User: The target is chemotaxis protein CheW, from Pseudomonadota.

Target sequence: MSAVVEANKSNQDLTTHNNGDRGVRSSDVLLQLVTFNLVGEEFGLPILDVREIIRMVDVTPVPHSPNFVEGVINLRGQILPVIDLRKRFGLDSSKADEDTRIVVVEINKNLIGLIVDGVNEVLRIPSETVNPAPQIVSSGIGAEYIQGIAHYNEKMIILVDLERVFSQDEMKNLANM

Starting binder: SRRRQIEILRRALNTLPGRLQADIDYQGGGVPPPEEQEEYLDEILDAFDDPEDVREYLEQFGLSEEDVEEVLSQ

The predicted pose of the binder on its target:
């Protein structure tokens, strides 16, 4: 009984047993996101990629780094690179203000700080509200960084795929900073 | 009781969703200090008039269905 249920959870055994409410079971698959703003648009990251959210701190510049690398910070004895997502996406960057945050993410066991214009909320959305991002071109951001677009509660949230934002070579260089 | 509800919500601050939501609410300052947690959680409980809004919020903290039902039954 329990073993059968667990063995079939990854497939569609629940769909078979809940035939009359298949749509309800699909709507119970929830994505948890941290949402944030970049240049007036709302973006989201899977919550499991996020380690913490901190206020802007002084960032130590790194000579000869790419323009989207602001530098490094010391987070409780751990040095990590800090990236300006606006510059990475080719968006107009503005000066930090009181809403500016660093979202600390983990990509392949590497901690990276992402500067964003502000962080909004931890949000749970039904996975079926996410559609492919076929040709979103918003002010210089290309679809290659985007996993999909969610429409939820009259909001549009651009889901970022962090594994697409940085190449493996870029990740290696960031990890050595 | 109110005290029991506070203790259930305090466990939520030990979950990833709860910690990140507290980071956001505290403007990137992290989980409130222990002496401020009760007041913070008390304000959360006072903010809801609609049980569905409270349930959705509590589920973000990763509380079990049993814990959520216990909080809402008070």
């Amino acid at each position: 009984m329990s073993a059968v249920v667990e063995a079939n959870k990854s497939n569609q055994d629940l769909t078979t047993h809940n035939n009359g409410d298949r749509g309800v079971r699909s709507s119970d698959v929830l994505l948890q996101l941290v949402t944030f703003n970049l240049v007036g648009e709302e973006f989201g990251l899977p919550i499991l990629d996020v380690r913490e959210i901190i206020r802007m701190v002084d960032v130590t510049p790194v000579p000869h780094s790419p323009n989207f690398v602001e530098g490094v910070i010391n987070l409780r004895g751990q040095i990590l690179p800090v990236i300006d997502l606006r510059k990475r996406f080719g968006l107009d960057s503005s000066k930090a203000d009181e809403d500016t945050r660093i979202v600390v993410v983990e990509i392949n066991k590497n901690l990276i700080g992402l500067i964003v214009d502000g962080v909004n909320e931890v949000l749970r959305i039904p996975s079926e509200t996410v559609n492919p991002a076929p040709q979103i071109v918003s002010s210089g951001i290309g679809a290659e960084y985007i996993q999909g677009i969610a429409h939820y509660n009259e909001k549009m949230i651009i889901l970022v795929d962090l594994e697409r934002v940085f190449s493996q070579d870029e990740m290696k260089n960031l990890a050595n900073m | 009781s109110r005290r029991r509800q506070i203790e259930i919500l305090r466990r939520a601050l030990n979950t990833l969703p709860g910690r990140l939501q507290a980071d956001i609410d505290y403007q990137g300052g992290g989980v409130p200090p222990p002496e401020e947690q009760e007041e913070y959680l008390d304000e959360i409980l006072d903010a809801f008039d609609d049980p569905e809004d409270v349930r959705e919020y509590l589920e973000q903290f990763g509380l079990s269905e049993e814990d959520v039902e216990e909080v809402l039954s008070q």

All structures and binding outcomes here are computed rather than measured.

Can the E59L candidate out-bind the starting design?

Model: Yes, it is predicted to. In the binder's fourth helix, Glu59 only grazes target Arg124, whereas leucine packs against it. The pose shifts, and binder Gln60 gains contact with target Leu123 and a hydrogen bond to the Arg124 backbone. This candidate becomes the template for further substitutions.

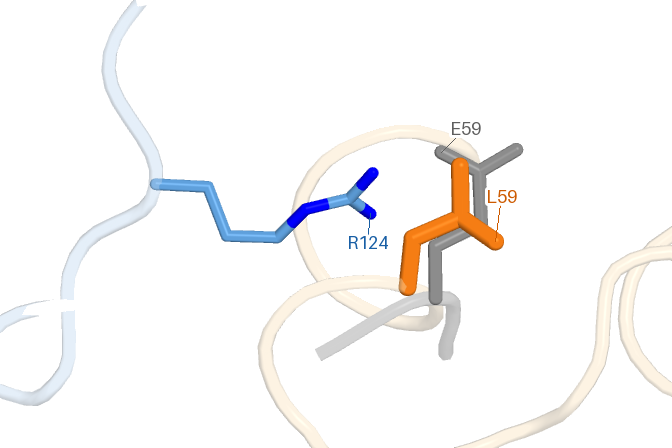
E59L beside target Arg124, with the old side chain gray, the new one orange and target residues blue. Each close-up shows one of several predicted models, with close polar atoms joined by dashes; only those that persist from model to model count as bonds in the text.

User: Summarise the binding consequence of Q27E with Q60N.

Model: Greatly enhanced predicted binding, and both are kept. Binder Asn60 preserves glutamine's contacts with target Leu123 and Arg124, while loop residue Glu27 only brushes target Arg55. Binder Tyr26 gains a backbone hydrogen bond to that arginine, and binder Leu59 loses its packing. Neither substitution can be credited alone.

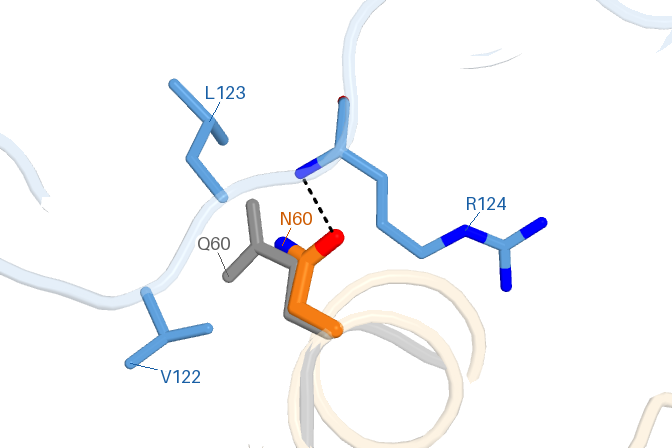
Q60N beside target Val122, Leu123 and Arg124.

User: What's the binding verdict on P51E?

Model: Indifferent: no real change is predicted. Neither residue at this fourth-helix position steadily contacts the target, and the template keeps Pro51.

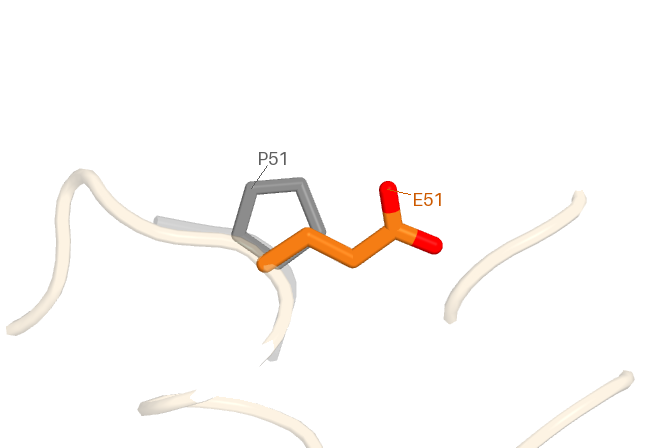
P51E, with no target residue close enough to draw.

User: Does I24M with Y40D retain less affinity than the template?

Model: Yes, far less is predicted. Ile24, in the binder's second helix, normally rests against target Ile53, Val119, Asn120 and Glu121, while binder Tyr40 has no steady contact. The candidate cannot be placed reliably, so either substitution could be responsible.

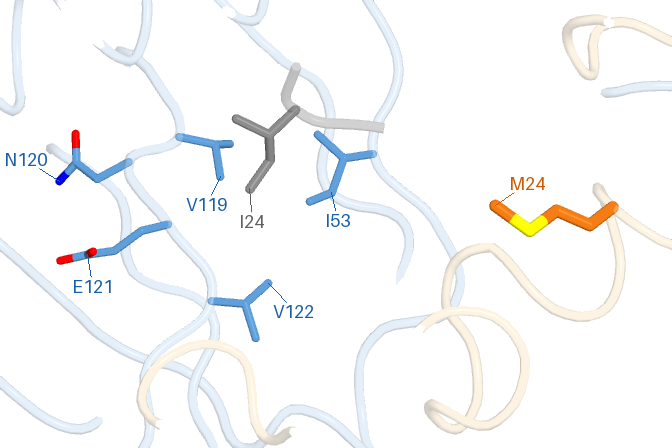
I24M overlaid on the template's pose, near target Ile53, Val119, Asn120 and Glu121.

User: Can I24V with F48L out-bind the template?

Model: No, its predicted binding falls short. The pose shifts, and of isoleucine's target partners valine keeps only Val119, suggesting it is too small for the site. Binder loop position 48 makes no lasting contact either way, though an indirect effect is possible.

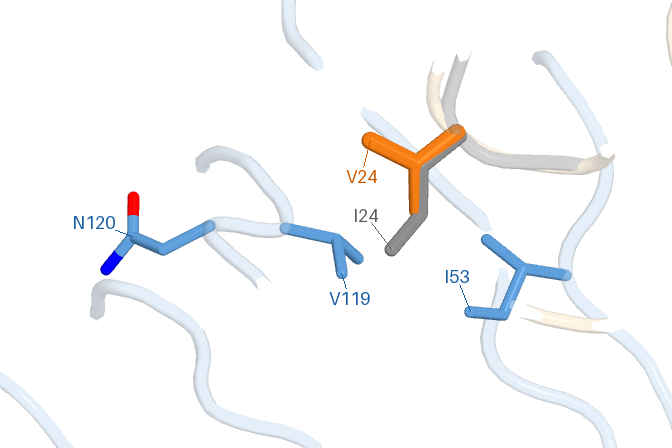
I24V beside target Ile53, Val119 and Asn120.

User: Summarise what E27D with E36I does to binding.

Model: Sharply reduced binding is predicted, although binder Asp27 forms a salt bridge with target Arg55. The pose moves, costing the hydrogen bonds from binder Tyr26 to target Arg55 and binder Glu56 to target Tyr152, plus binder Asn60's contact with target Leu123. These losses may outweigh the bridge. Position 36, in the binder's third helix, has no steady contact before or after.

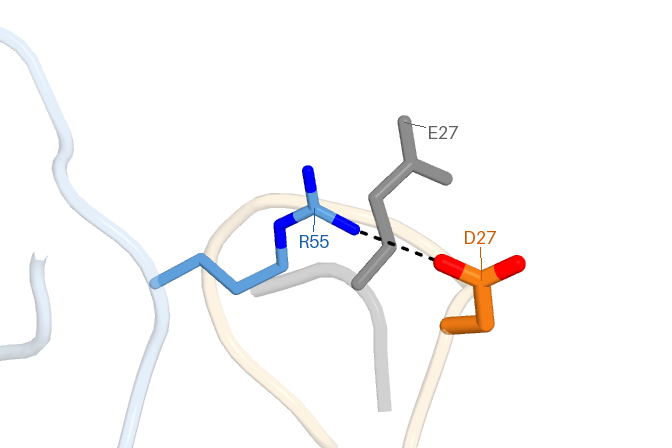
E27D beside target Arg55.

User: What's the verdict on P17S with I24L?

Model: Unfavorable: much weaker predicted binding, with no dependable pose. Both substitutions alter second-helix contacts, Pro17's with target Ile47 and Ile24's around target Ile53 and Val119. Serine is more polar and leucine branches differently, so either might spoil the fit.

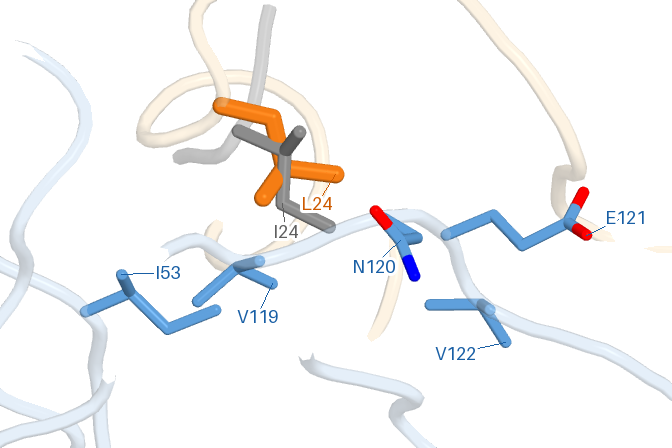
I24L beside target Ile53, Val119, Asn120 and Glu121.

User: Does L20N with E43Y retain less affinity than the template?

Model: Yes, it is expected to retain far less, and its placement is uncertain. Binder Leu20 normally lies against target Ile47, Val50, Glu52 and Ile53, a largely hydrophobic patch that probably suits polar asparagine poorly. Binder Glu43 has no stable contact, but its replacement may also contribute.

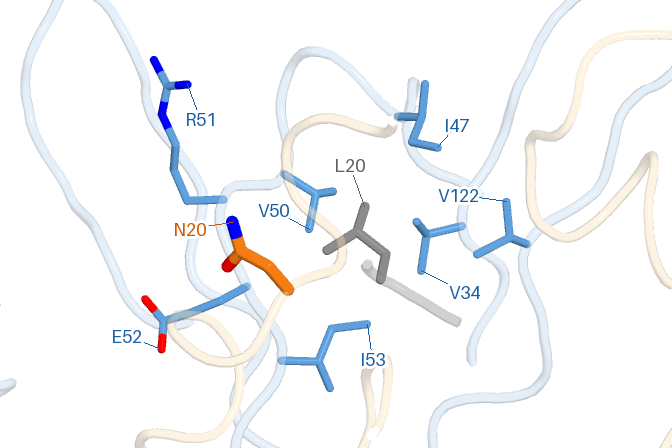
L20N overlaid on the template's pose, near target Ile47, Val50, Glu52 and Ile53.

User: Can Y26N with L59Q out-bind the template?

Model: No, it is modelled as binding more weakly. Binder Asn26 lacks tyrosine's backbone hydrogen bond to target Arg55, and binder Gln59 merely skims target Arg124, to which the template's Leu59 makes a backbone hydrogen bond. In the shifted pose, binder Glu56 also releases target Tyr152, and binder Asn60 stops packing against target Arg124.

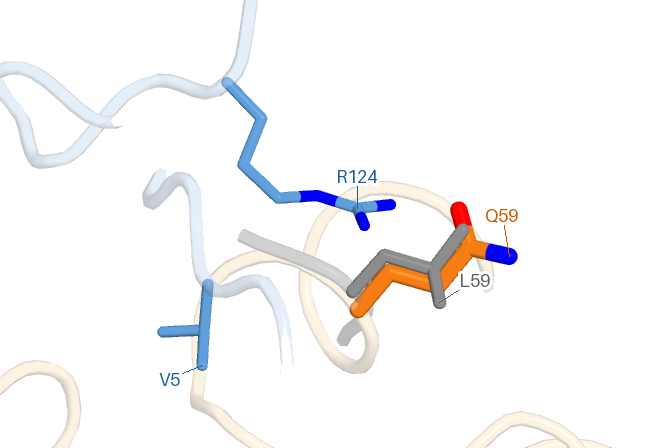
L59Q beside target Val5 and Arg124.

User: Summarise the consequence of Y40L.

Model: Greatly reduced predicted binding. Binder Tyr40 has no steady target contact, and leucine only grazes target Val4. Yet the pose changes, and binder Tyr26 and Glu56 lose their hydrogen bonds to target Arg55 and Tyr152. The aromatic ring may support the binder's own fold from the third helix.

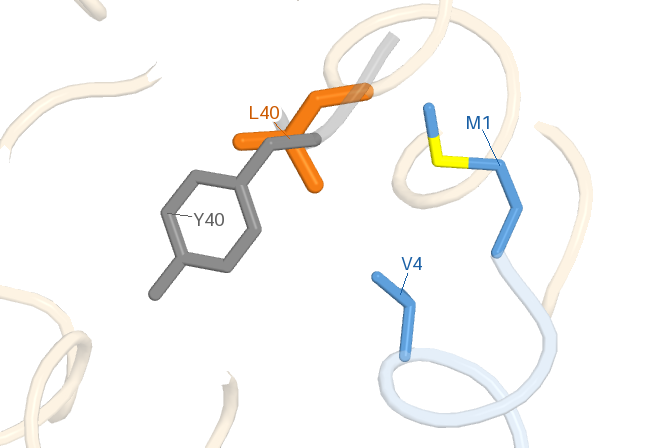
Y40L beside target Met1 and Val4.

User: What's the binding verdict on D23K?

Model: Unfavorable: far weaker computed binding. In the binder's second helix, Asp23 touches target Ile53, hydrogen-bonds to its backbone, and bonds through its own backbone to target Arg55. Lysine trades these for a salt bridge with target Glu52. The pose shifts, parting binder Leu20 from target Glu52 and breaking binder Tyr26's bond to target Arg55, which may cost more than the charge pair offers.

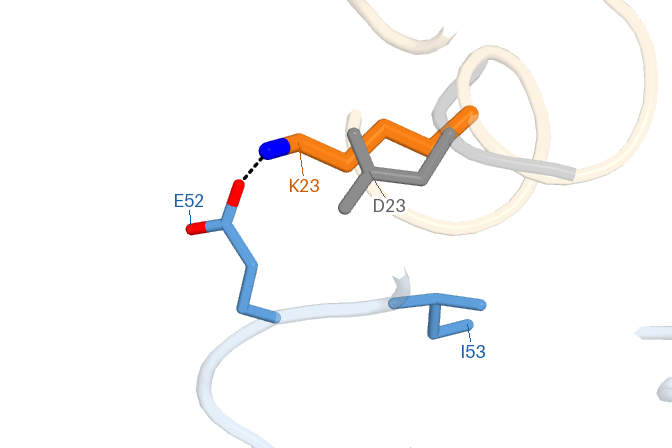
D23K beside target Glu52 and Ile53.

User: Does D23M with V54K retain less affinity than the template?

Model: No, it is predicted to hold more, and becomes the template. Binder Met23 gives up aspartate's bonds and packs against target Glu52, a contact binder Leu20 loses. Binder Glu27 gains a backbone hydrogen bond to target Arg55. An uncharged chain may fit here better than lysine did, but V54K could share the credit, although that fourth-helix position makes no steady contact.

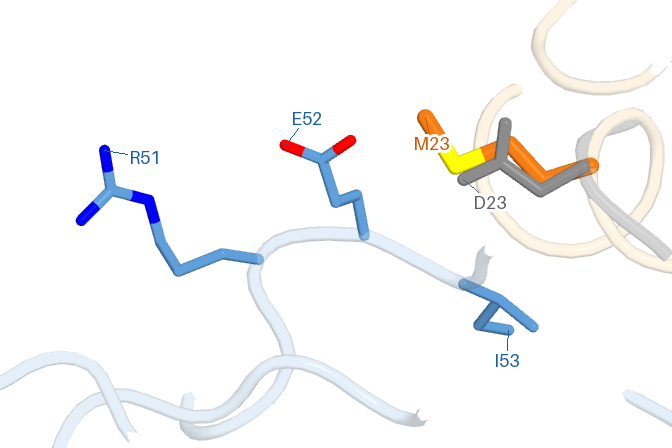
D23M beside target Arg51, Glu52 and Ile53.

User: Can L16G with L20F out-bind this template?

Model: No, its predicted binding falls far short. Glycine removes binder Leu16's packing against target Ile47 and Leu48, and may loosen the helix. Bulkier binder Phe20 keeps target Ile47 and Val50 but exchanges Ile53 for Arg51. Binder Met23 picks up target Ile53, while binder Gln21 loses its packing against target Val122.

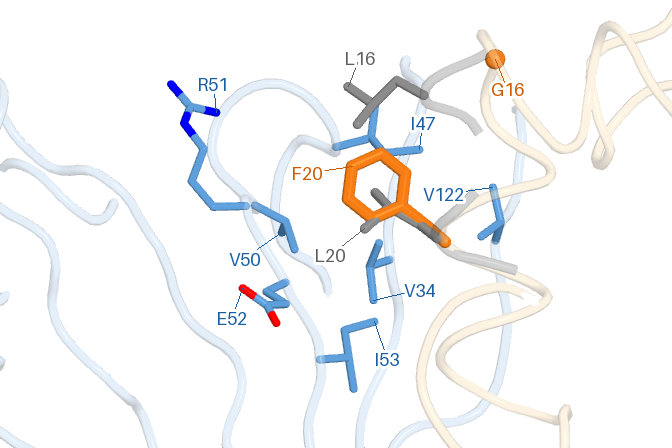
L20F and L16G, with target residues including Ile47, Val50, Arg51 and Ile53.

User: Summarise the effect of E27Q with E56K.

Model: Much reduced binding is predicted, with a shifted pose. Binder Gln27 keeps the backbone bond to target Arg55, but binder Lys56 loses glutamate's hydrogen bonds to target Tyr152 and Asn153. Lysine's charged side chain cannot accept such bonds, making E56K the likelier cause, though it is not isolated.

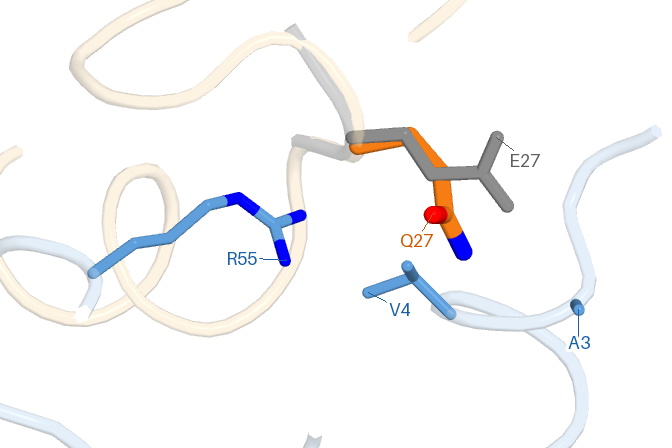
E27Q beside target Ala3, Val4 and Arg55.

User: What's the verdict on L20M with N60A?

Model: Unfavorable: much weaker modelled binding. Binder Met20 keeps leucine's partners and adds target Val34 and Val122. However, binder Ala60 loses target Leu123 and the hydrogen bond to the Arg124 backbone, and binder Glu56 loses its bond to target Tyr152. The wider hydrophobic contact apparently fails to compensate.

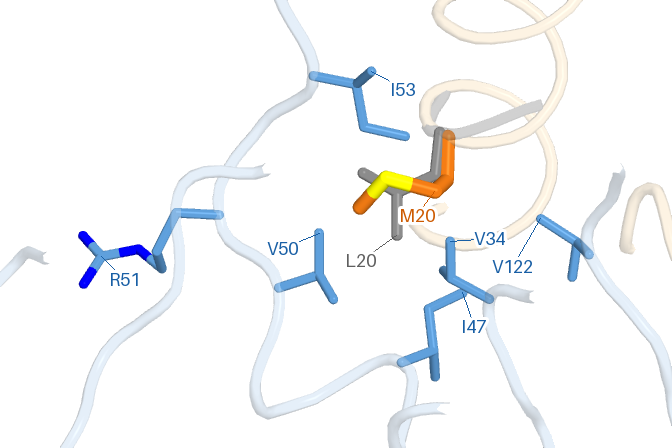
L20M among target Val34, Ile47, Val50, Ile53 and Val122.

User: Does L59R with N60D retain less affinity than the template?

Model: Yes, less is predicted. Binder Arg59, like leucine, only brushes target Arg124, but brings a like charge near it. Binder Asp60 keeps target Leu123 and the bond to the Arg124 backbone, yet no longer packs against that arginine. Binder Glu56's bond to target Tyr152 also disappears.

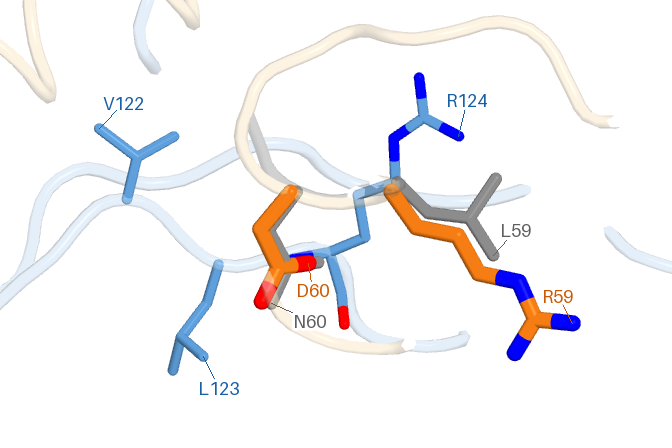
N60D and L59R beside target Val122, Leu123 and Arg124.

User: Which design ranks best overall?

Model: The template carrying D23M, Q27E, V54K, E59L and Q60N. It is predicted to bind far better than the start, with a confidently modelled interface.

Its sequence: SRRRQIEILRRALNTLPGRLQAMIDYEGGGVPPPEEQEEYLDEILDAFDDPEDKREYLLNFGLSEEDVEEVLSQ

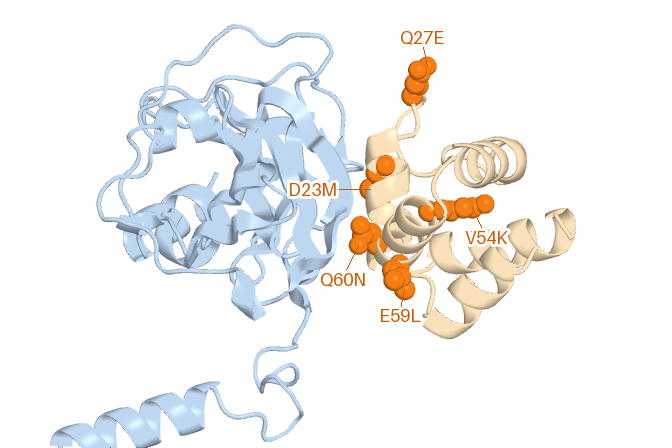
The final complex, with the target pale blue, the binder pale orange and side chains that differ from the start as orange spheres.

User: What does this target want from a binder?

Model: The predictions favor a hydrophobic face on the binder's second helix: Leu16 and Pro17 at target Ile47, Leu20 across target Ile47, Val50 and Ile53, and Ile24 at target Ile53 and Val119 to Glu121. Alongside, binder Met23 covers target Glu52.

They also favor polar anchors: binder Gln21 and Asn60 bonding to the target backbone at Val122 and Arg124, binder Glu56 to target Tyr152 and Asn153, and the backbone of binder Glu27 to target Arg55.

On the binder, they argue against lysine at 23 and leucine in place of Tyr40. With less certainty, since those substitutions came in pairs, they disfavor reshaping positions 16, 20 and 24, lysine at 56, and alanine or aspartate at 60. They also discourage gaining a salt bridge at the expense of the surrounding hydrogen bonds.